Engineer: The target is a bacterial plasmid pRiA4b Orf3-like domain-containing protein, and its site consists mostly of loops.

Target sequence: MKTFIFRTKLLSDKKVAREIEVLENTNLYKLAGAIVDAYDFDFDHCFGFFSKITDGLCFDSERKYELFTDIPDVEQTGAGSVEKTKIGGVWRAAGDKMLFLFDYGDDWRFVVELVGFGEKRQRTKYPRLLKKVGIAPPQYEEVGEEENM

Starting 70-residue minibinder: MESKELEKAIIKLKLAERKVRELKQKGYSKKTLFLILELSFRKEMEKIKNPDDRKEFKKIFKKIFKAIRR

A model of the two together, with the target as the first chain:
């Protein structure tokens, strides 16, 4: 079975990076979870993958995939389903990139680049963290900054 | 007119906050509560065209999130 190797970088600080190997049949929901876990964040927010790689408005991306695209009483955004979309339908060749936006309020942004392919290893758990560069920032501000001096 | 888009978005977000607080009392998980609020934010943010109003709406949203997250 083929694997995909992704390099993820914080848009705000590209020195903080993670490389993750996932199976080729991985959907975007599982990829999102793997990225969030690689930065030691809790997987507790909405997210999407967007073709516009920007620190500004990305919701008008031509290609976009978001969580909860078919919820009743919510206006459709035109985004594809992260659960029904496999990574091979989004990244086709090494060098292809997408923006991963996690937490629509705190606006955590990652550039997710396909850097290559591998072969599934026996007795190996996937997703697999291949490389960890830099210290991930805390997901949430420390309590003392808002309550005390 | 820019303020009217922001005012409409704030009203919608506060209605979602009210619903989320009711669901919290019913024992729904914090993750479910956050997802409802973030979806409301996502839909309304798309409608706000003024960048300064978007920044203000984001600040209001973050305050509500911190209160629910507690």
């Amino acid at each position: 079975m083929k694997t995909f190797i992704f390099r993820t970088k914080l848009l705000s600080d590209k020195k903080v990076a993670r490389e993750i190997e996932v199976l080729e049949n991985t959907n975007l929901y599982k990829l999102a979870g793997a990225i969030v876990d690689a930065y030691d964040f809790d997987f507790d927010h909405c997210f999407g993958f967007f073709s516009k790689i920007t620190d500004g408005l990305c919701f008008d991306s031509e290609r976009k995939y978001e969580l909860f695209t078919d919820i009743p009483d919510v206006e459709q955004t035109g985004a594809g389903s992260v659960e029904k979309t496999k990574i091979g339908g989004v990244w086709r060749a090494a060098g292809d990139k997408m923006l991963f936006l996690f937490d629509y309020g705190d606006d955590w942004r990652f550039v997710v680049e396909l850097v290559g392919f591998g072969e599934k290893r026996q007795r190996t758990k996937y997703p697999r963290l291949l490389k960890k560069v830099g210290i991930a920032p805390p997901q949430y501000e420390e309590v003392g900054e808002e309550e005390n001096m | 007119m820019e303020s009217k888009e922001l005012e409409k978005a704030i009203i919608k977000l506060k209605l979602a906050e009210r619903k989320v607080r009711e669901l919290k009392q019913k024992g729904y998980s914090k993750k479910t509560l956050f997802l409802i609020l973030e979806l409301s934010f996502r839909k309304e943010m798309e409608k706000i065209k003024n960048p300064d109003d978007r920044k203000e709406f984001k600040k209001i949203f973050k305050k509500i999130f911190k209160a629910i997250r507690r």

Analyst: The site mixes aromatic target residues, including F59, F68 and Y104, with H45 and acids such as E66, E75 and D103. Binder helix 2 (K31 to K47 at the interface) and helix 3 (K58 to R69) face it. All structures and binding effects here are computed, not measured.

Engineer: Is E46->R in the binder a gain-of-affinity substitution?

Analyst: No, it reduces predicted affinity. E46 only grazes target T77. Arginine rests against T77 and hydrogen-bonds to the target's Q76 backbone, but binder K43 loses target V74. The new contacts apparently do not repay their cost, so the starting design remains the current lead.

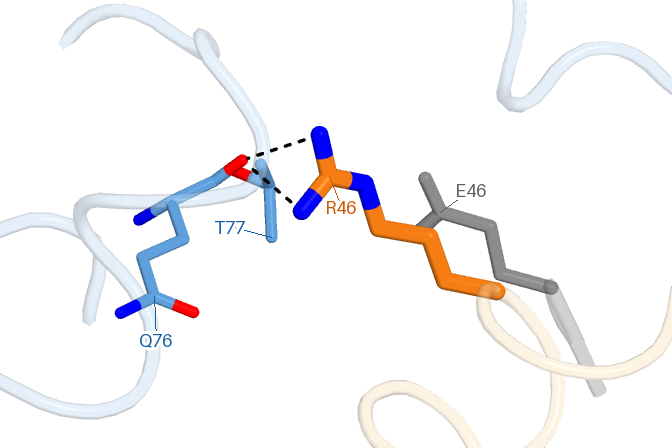
E46->R, with the old side chain gray, the new one orange, and target Q76 and T77 blue. Throughout, dashed lines are the polar contacts of just the one model drawn; the description keeps to bonds found in a majority of the models.

Engineer: Does the F41->W variant show enhanced affinity over the current lead?

Analyst: No, predicted affinity is greatly diminished. F41 lies against target Y104, whereas the tryptophan variant has no reliable bound arrangement. The larger ring may not fit there.

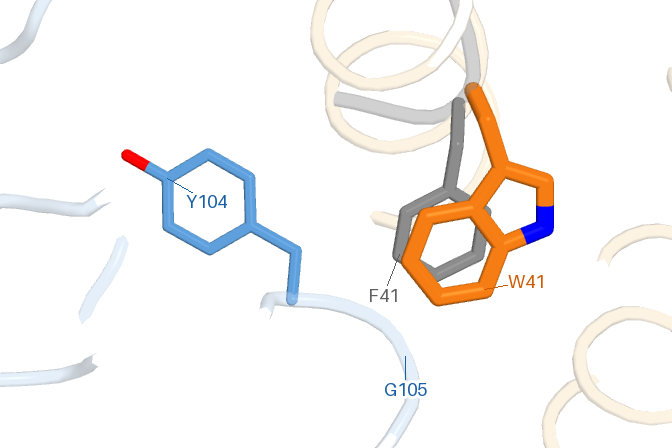
F41->W beside target Y104 and G105.

Engineer: Would the variant with L35->I and E38->R bind less well?

Analyst: Yes, far less well in the prediction, with no dependable placement. L35 touches target H45, C46 and F68, while E38 hydrogen-bonds to target H45 and the backbones of C46 and Y104. Arginine cannot accept hydrogen bonds as glutamate does, a plausible cause, though isoleucine may contribute.

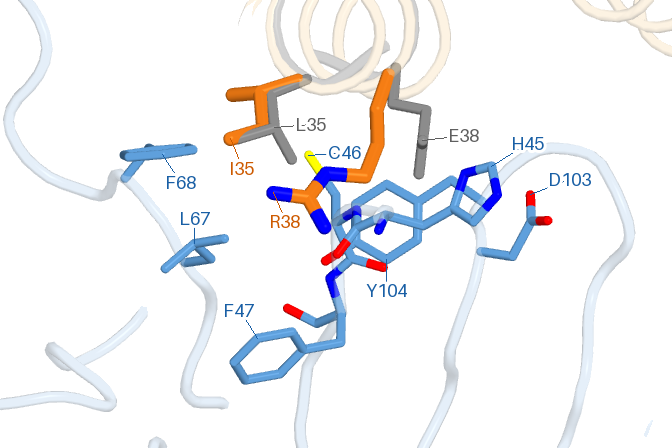
L35->I and E38->R laid onto the earlier pose, near target H45, C46, F68 and Y104.

Engineer: With R42->V and K43->Q, is binding tighter or looser?

Analyst: Looser, as modelled. R42 forms a salt bridge with target E66 and lies along F59, T77 and Y104. Valine touches target F68 and Y104 but loses the bridge. Q43 keeps lysine's contacts with target V74 and E75 and adds a hydrogen bond to the E75 backbone. Losing arginine seems the likelier cost, but neither substitution is isolated.

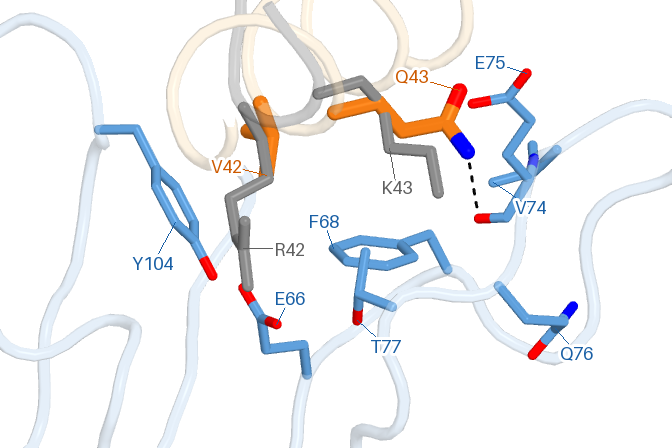
R42->V and K43->Q among target E66, F68, E75 and Y104.

Engineer: Does R42->K bring a gain in affinity?

Analyst: No, predicted affinity falls sharply, and the binder cannot be placed reliably. Lysine keeps the positive charge, so arginine's reach and flat guanidinium group probably matter among target E66, F59 and Y104.

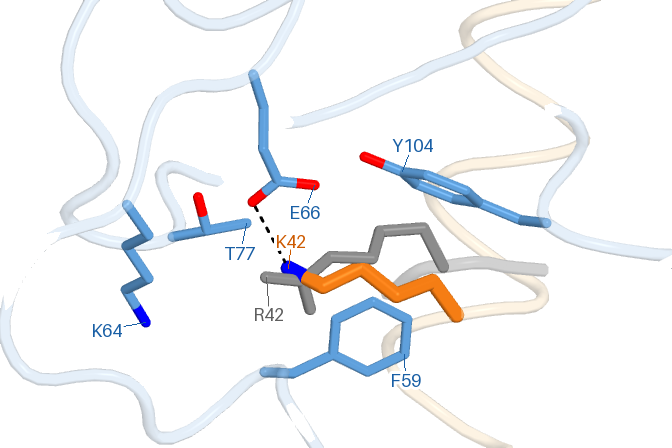
R42->K near target F59, E66 and Y104.

Engineer: Is affinity enhanced in the E46->M variant?

Analyst: Yes, greatly, by prediction. Where glutamate skimmed target T77, methionine settles against target L57, F59 and D60, and binder F61 gains target Y104. A flexible, nonpolar chain likely suits this partly hydrophobic patch better than an acid. This variant becomes the current lead.

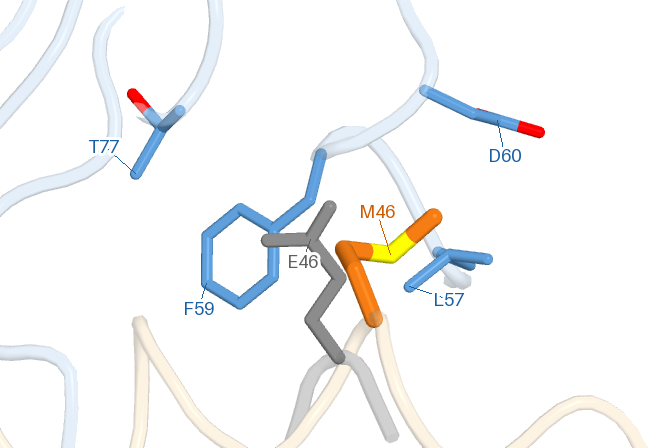
E46->M with target L57, F59, D60 and T77.

Engineer: Would the L39->I variant bind less well than the current lead?

Analyst: Yes, it is predicted to bind less well. L39 now contacts target V74, while isoleucine meets target F68 instead. Both are hydrophobic and equal in size, so the position of the branch may matter.

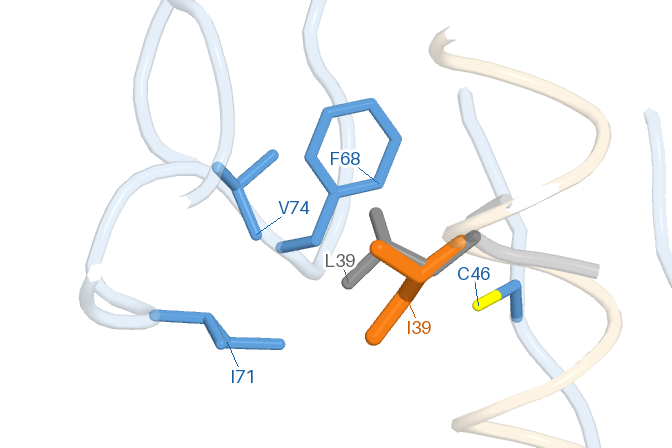
L39->I near target F68 and V74.

Engineer: Does the F61->V variant bind more tightly or more loosely?

Analyst: Far more loosely, the prediction says. F61 covers target Y104 and G105, and valine, presumably too short, makes no lasting contact. Binder L23 and K26 pick up target D73, but binder K31 and F65 lose target D44 and H45, respectively.

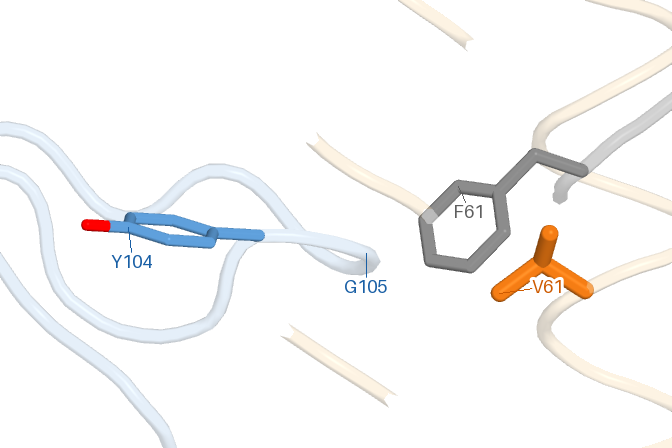
F61->V beside target Y104 and G105.

Engineer: Is F61->L a gain-of-affinity substitution?

Analyst: No, computed affinity drops steeply. Leucine also fails to hold target Y104 and G105. The binder shifts, gaining contacts with target F68 while its E38 loses target Y104. Hydrophobicity alone seems unable to replace the ring.

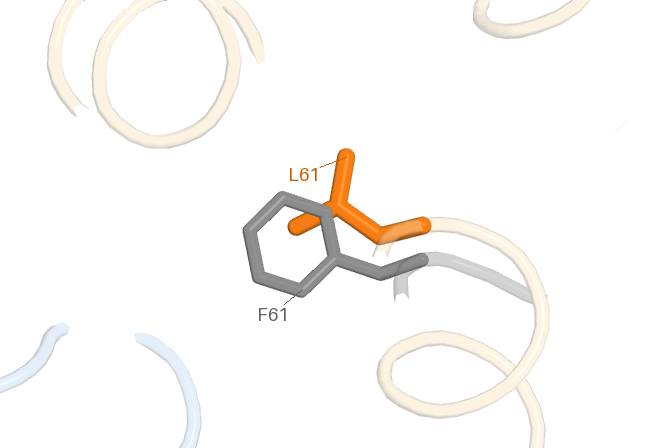
F61->L, with the old binder laid onto the new pose.

Engineer: Does the K31->G variant show enhanced affinity?

Analyst: No, expected affinity is much diminished. K31 hydrogen-bonds to the target's F43 backbone and leans on D44, whereas glycine only brushes D44. Glycine may also destabilize the helix.

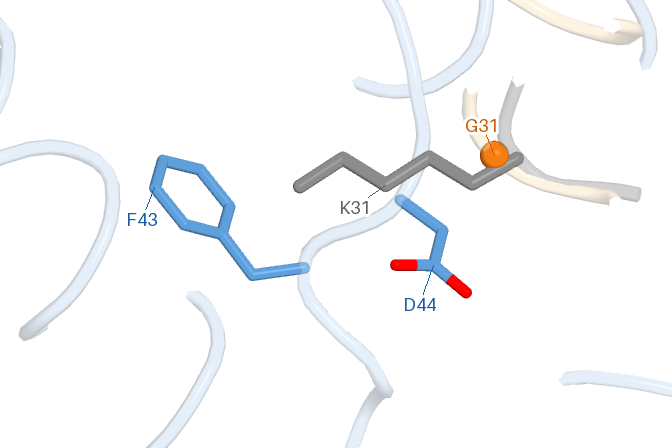
K31->G next to target F43 and D44.

Engineer: Would E38->I together with R42->G weaken binding?

Analyst: Yes, predicted binding is far weaker, and no trustworthy pose emerges. The variant removes both the carboxylate that bonds to target H45, C46 and Y104 and the arginine that pairs with target E66. Their shares of the loss cannot be separated.

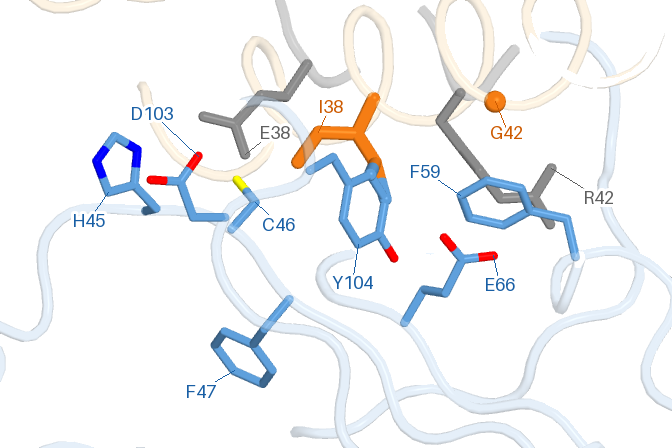
E38->I and R42->G among target H45, C46, E66 and Y104.

Engineer: Do F61->L and F65->Q together tighten or loosen binding?

Analyst: They loosen it greatly in the model. F61 touched target Y104 and G105, but leucine hardly reaches G105. F65 touched target H45, D103 and G105, but glutamine finds no stable partner as the binder shifts. F61->L alone is already very costly, so this says little about glutamine.

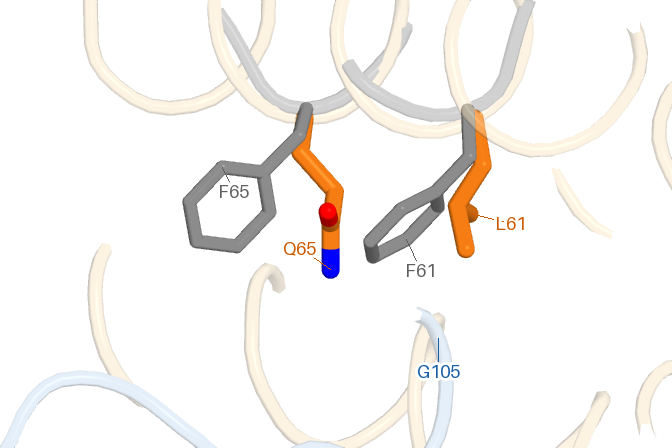
F61->L and F65->Q near target G105, with the old binder laid onto the new pose.

Engineer: Does L39->K give a gain in affinity?

Analyst: No, it greatly reduces predicted affinity. Lysine still touches target V74, but binder K31, L35 and K47 lose their respective links to target F43, F68 and E75. A charge in this nonpolar spot may unsettle the helix's fit.

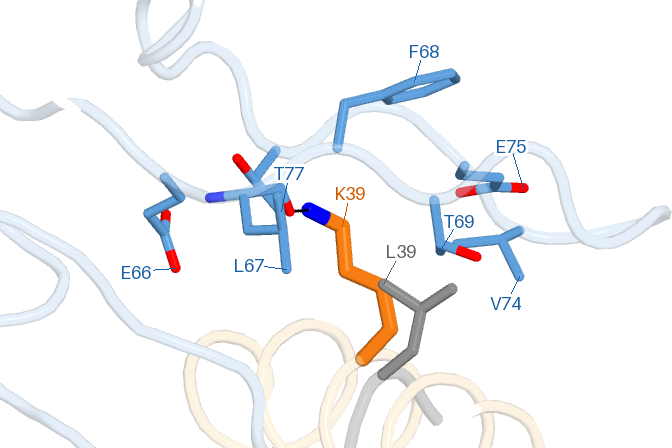
L39->K near target F68, V74 and E75.

Engineer: Does the K47->L variant have enhanced affinity over the current lead?

Analyst: No, modelled affinity is diminished. The salt bridge to target E75 disappears, leucine makes no persistent contact, and binder M46 loses target L57. The charge pair probably helps secure this end of helix 2.

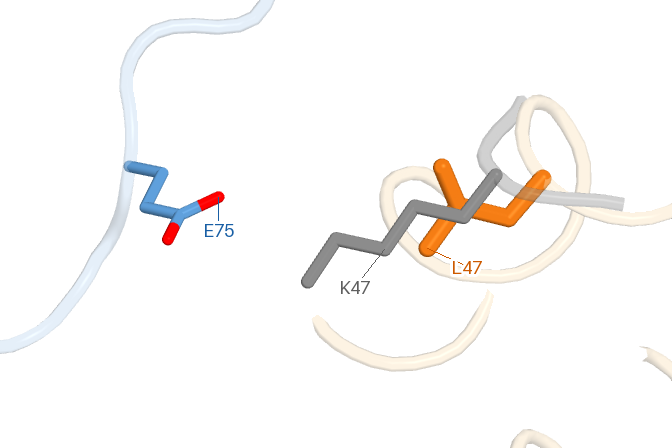
K47->L beside target E75.

Engineer: Would the E38->L variant bind less well?

Analyst: Yes, far less well by prediction, with no credible docked position. Leucine cannot make glutamate's hydrogen bonds to target H45 and the C46 and Y104 backbones. These appear to outweigh any repulsion between E38 and nearby target D103.

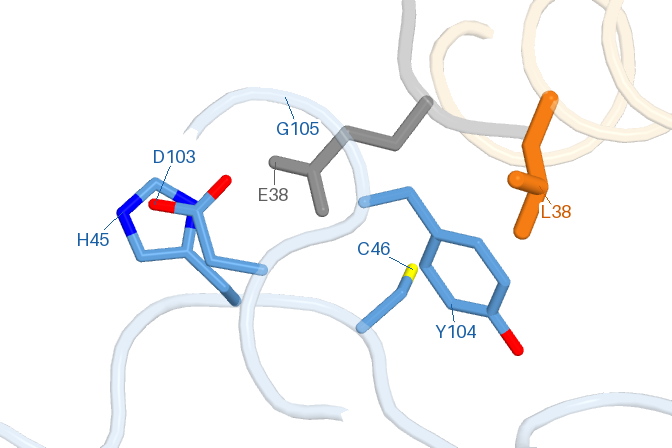
E38->L with target H45, C46, D103 and Y104.

Engineer: With F65->Q alone, is binding tighter or looser?

Analyst: Tighter, as predicted. The ring's contacts with target H45, D103 and G105 give way to a hydrogen bond with D103, suggesting that an amide suits this polar loop. Binder F41 and K58 gain contacts with target Y104, although F61 loses its own. This variant, retaining M46, becomes the current lead.

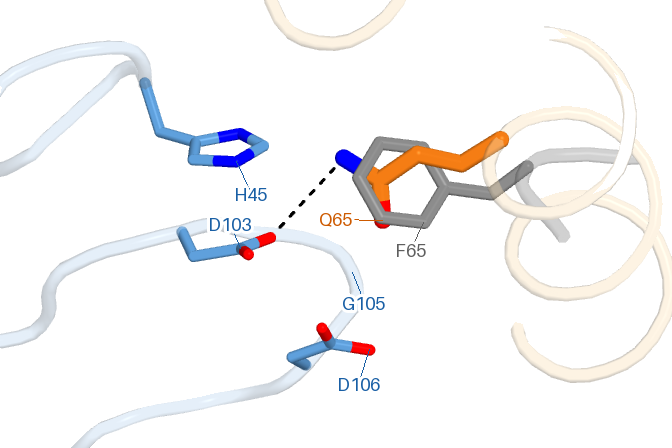
F65->Q near target H45, D103 and G105.

Engineer: Is L35->Y a gain-of-affinity substitution?

Analyst: No, predicted affinity is about unchanged. Tyrosine keeps target H45 and F68 and exchanges C46 for L67, apparently an even trade. The current lead keeps leucine.

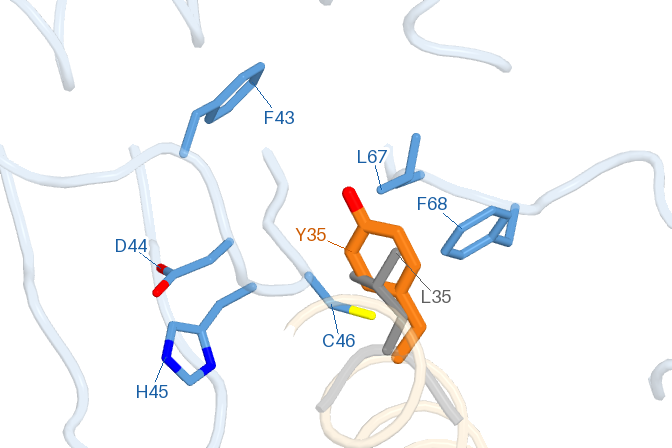
L35->Y among target H45, C46, L67 and F68.

Engineer: Is affinity enhanced by F61->W with K66->R?

Analyst: No, it is diminished in the prediction. Tryptophan only skims target G105, where F61 rested, and arginine loses lysine's faint contact with target E146. The binder shifts toward target D73, and its K58 loses a hydrogen bond to the target's Y104 backbone. The bulkier ring may be responsible, but the substitutions come together.

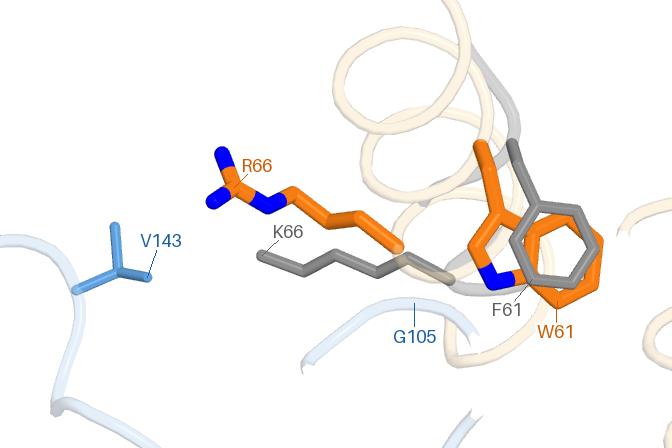
F61->W and K66->R near target G105 and V143, with the old binder laid onto the new pose.

Engineer: Would the variant with K43->Q and K59->E bind less well?

Analyst: No, it is expected to bind better, and it becomes the current lead. K43 scarcely met target E75, while glutamine lies against it and hydrogen-bonds to its backbone, though binder E44 now sits near that like charge. Neither residue at position 59 keeps a target contact. The new bond is a plausible cause, but neither substitution can take sole credit.

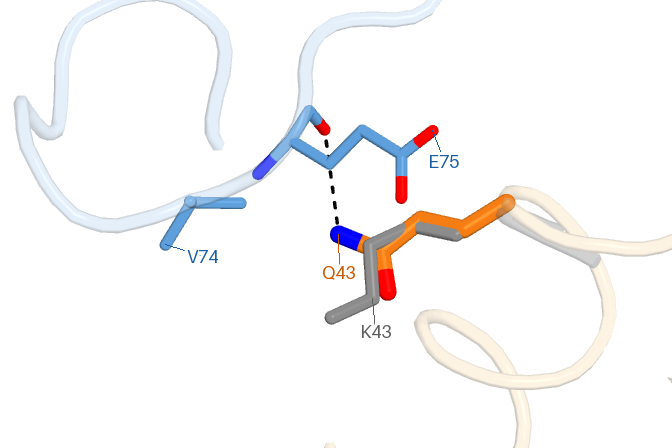
K43->Q beside target V74 and E75.

Engineer: Which design is best overall?

Analyst: The one carrying E46->M, F65->Q, K43->Q and K59->E. It is predicted to bind far better than the start, with a confidently modelled interface.

Final sequence: MESKELEKAIIKLKLAERKVRELKQKGYSKKTLFLILELSFRQEMMKIKNPDDRKEFKEIFKKIQKAIRR

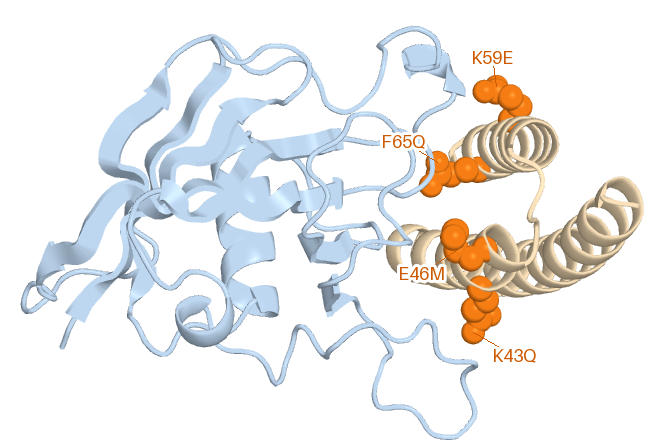
The final complex, with the target pale blue, the binder pale orange and the side chains that differ from the start as orange spheres.

Engineer: What does this target want from a binder?

Analyst: The predictions favor glutamate at binder position 38, bonding to target H45 and nearby backbone, and arginine at 42, paired with target E66. Around them they favor nonpolar side chains of particular shapes: phenylalanine at 41 and 61 by target Y104 and G105, leucine at 39 by target V74, and methionine at 46 on target L57 and F59. Position 35 accepts leucine or tyrosine.

Toward the edges, they favor polar partners: lysine at 31 and 47, by target D44 and E75, glutamine at 65 for target D103, and glutamine at 43, at least alongside binder E59. They argue against a hydrophobic residue at 38, glycine at 31, a positive charge at 39, a larger ring at 41 or a smaller side chain at 61. Even conservative swaps, such as lysine at 42 or isoleucine at 39, cost predicted affinity.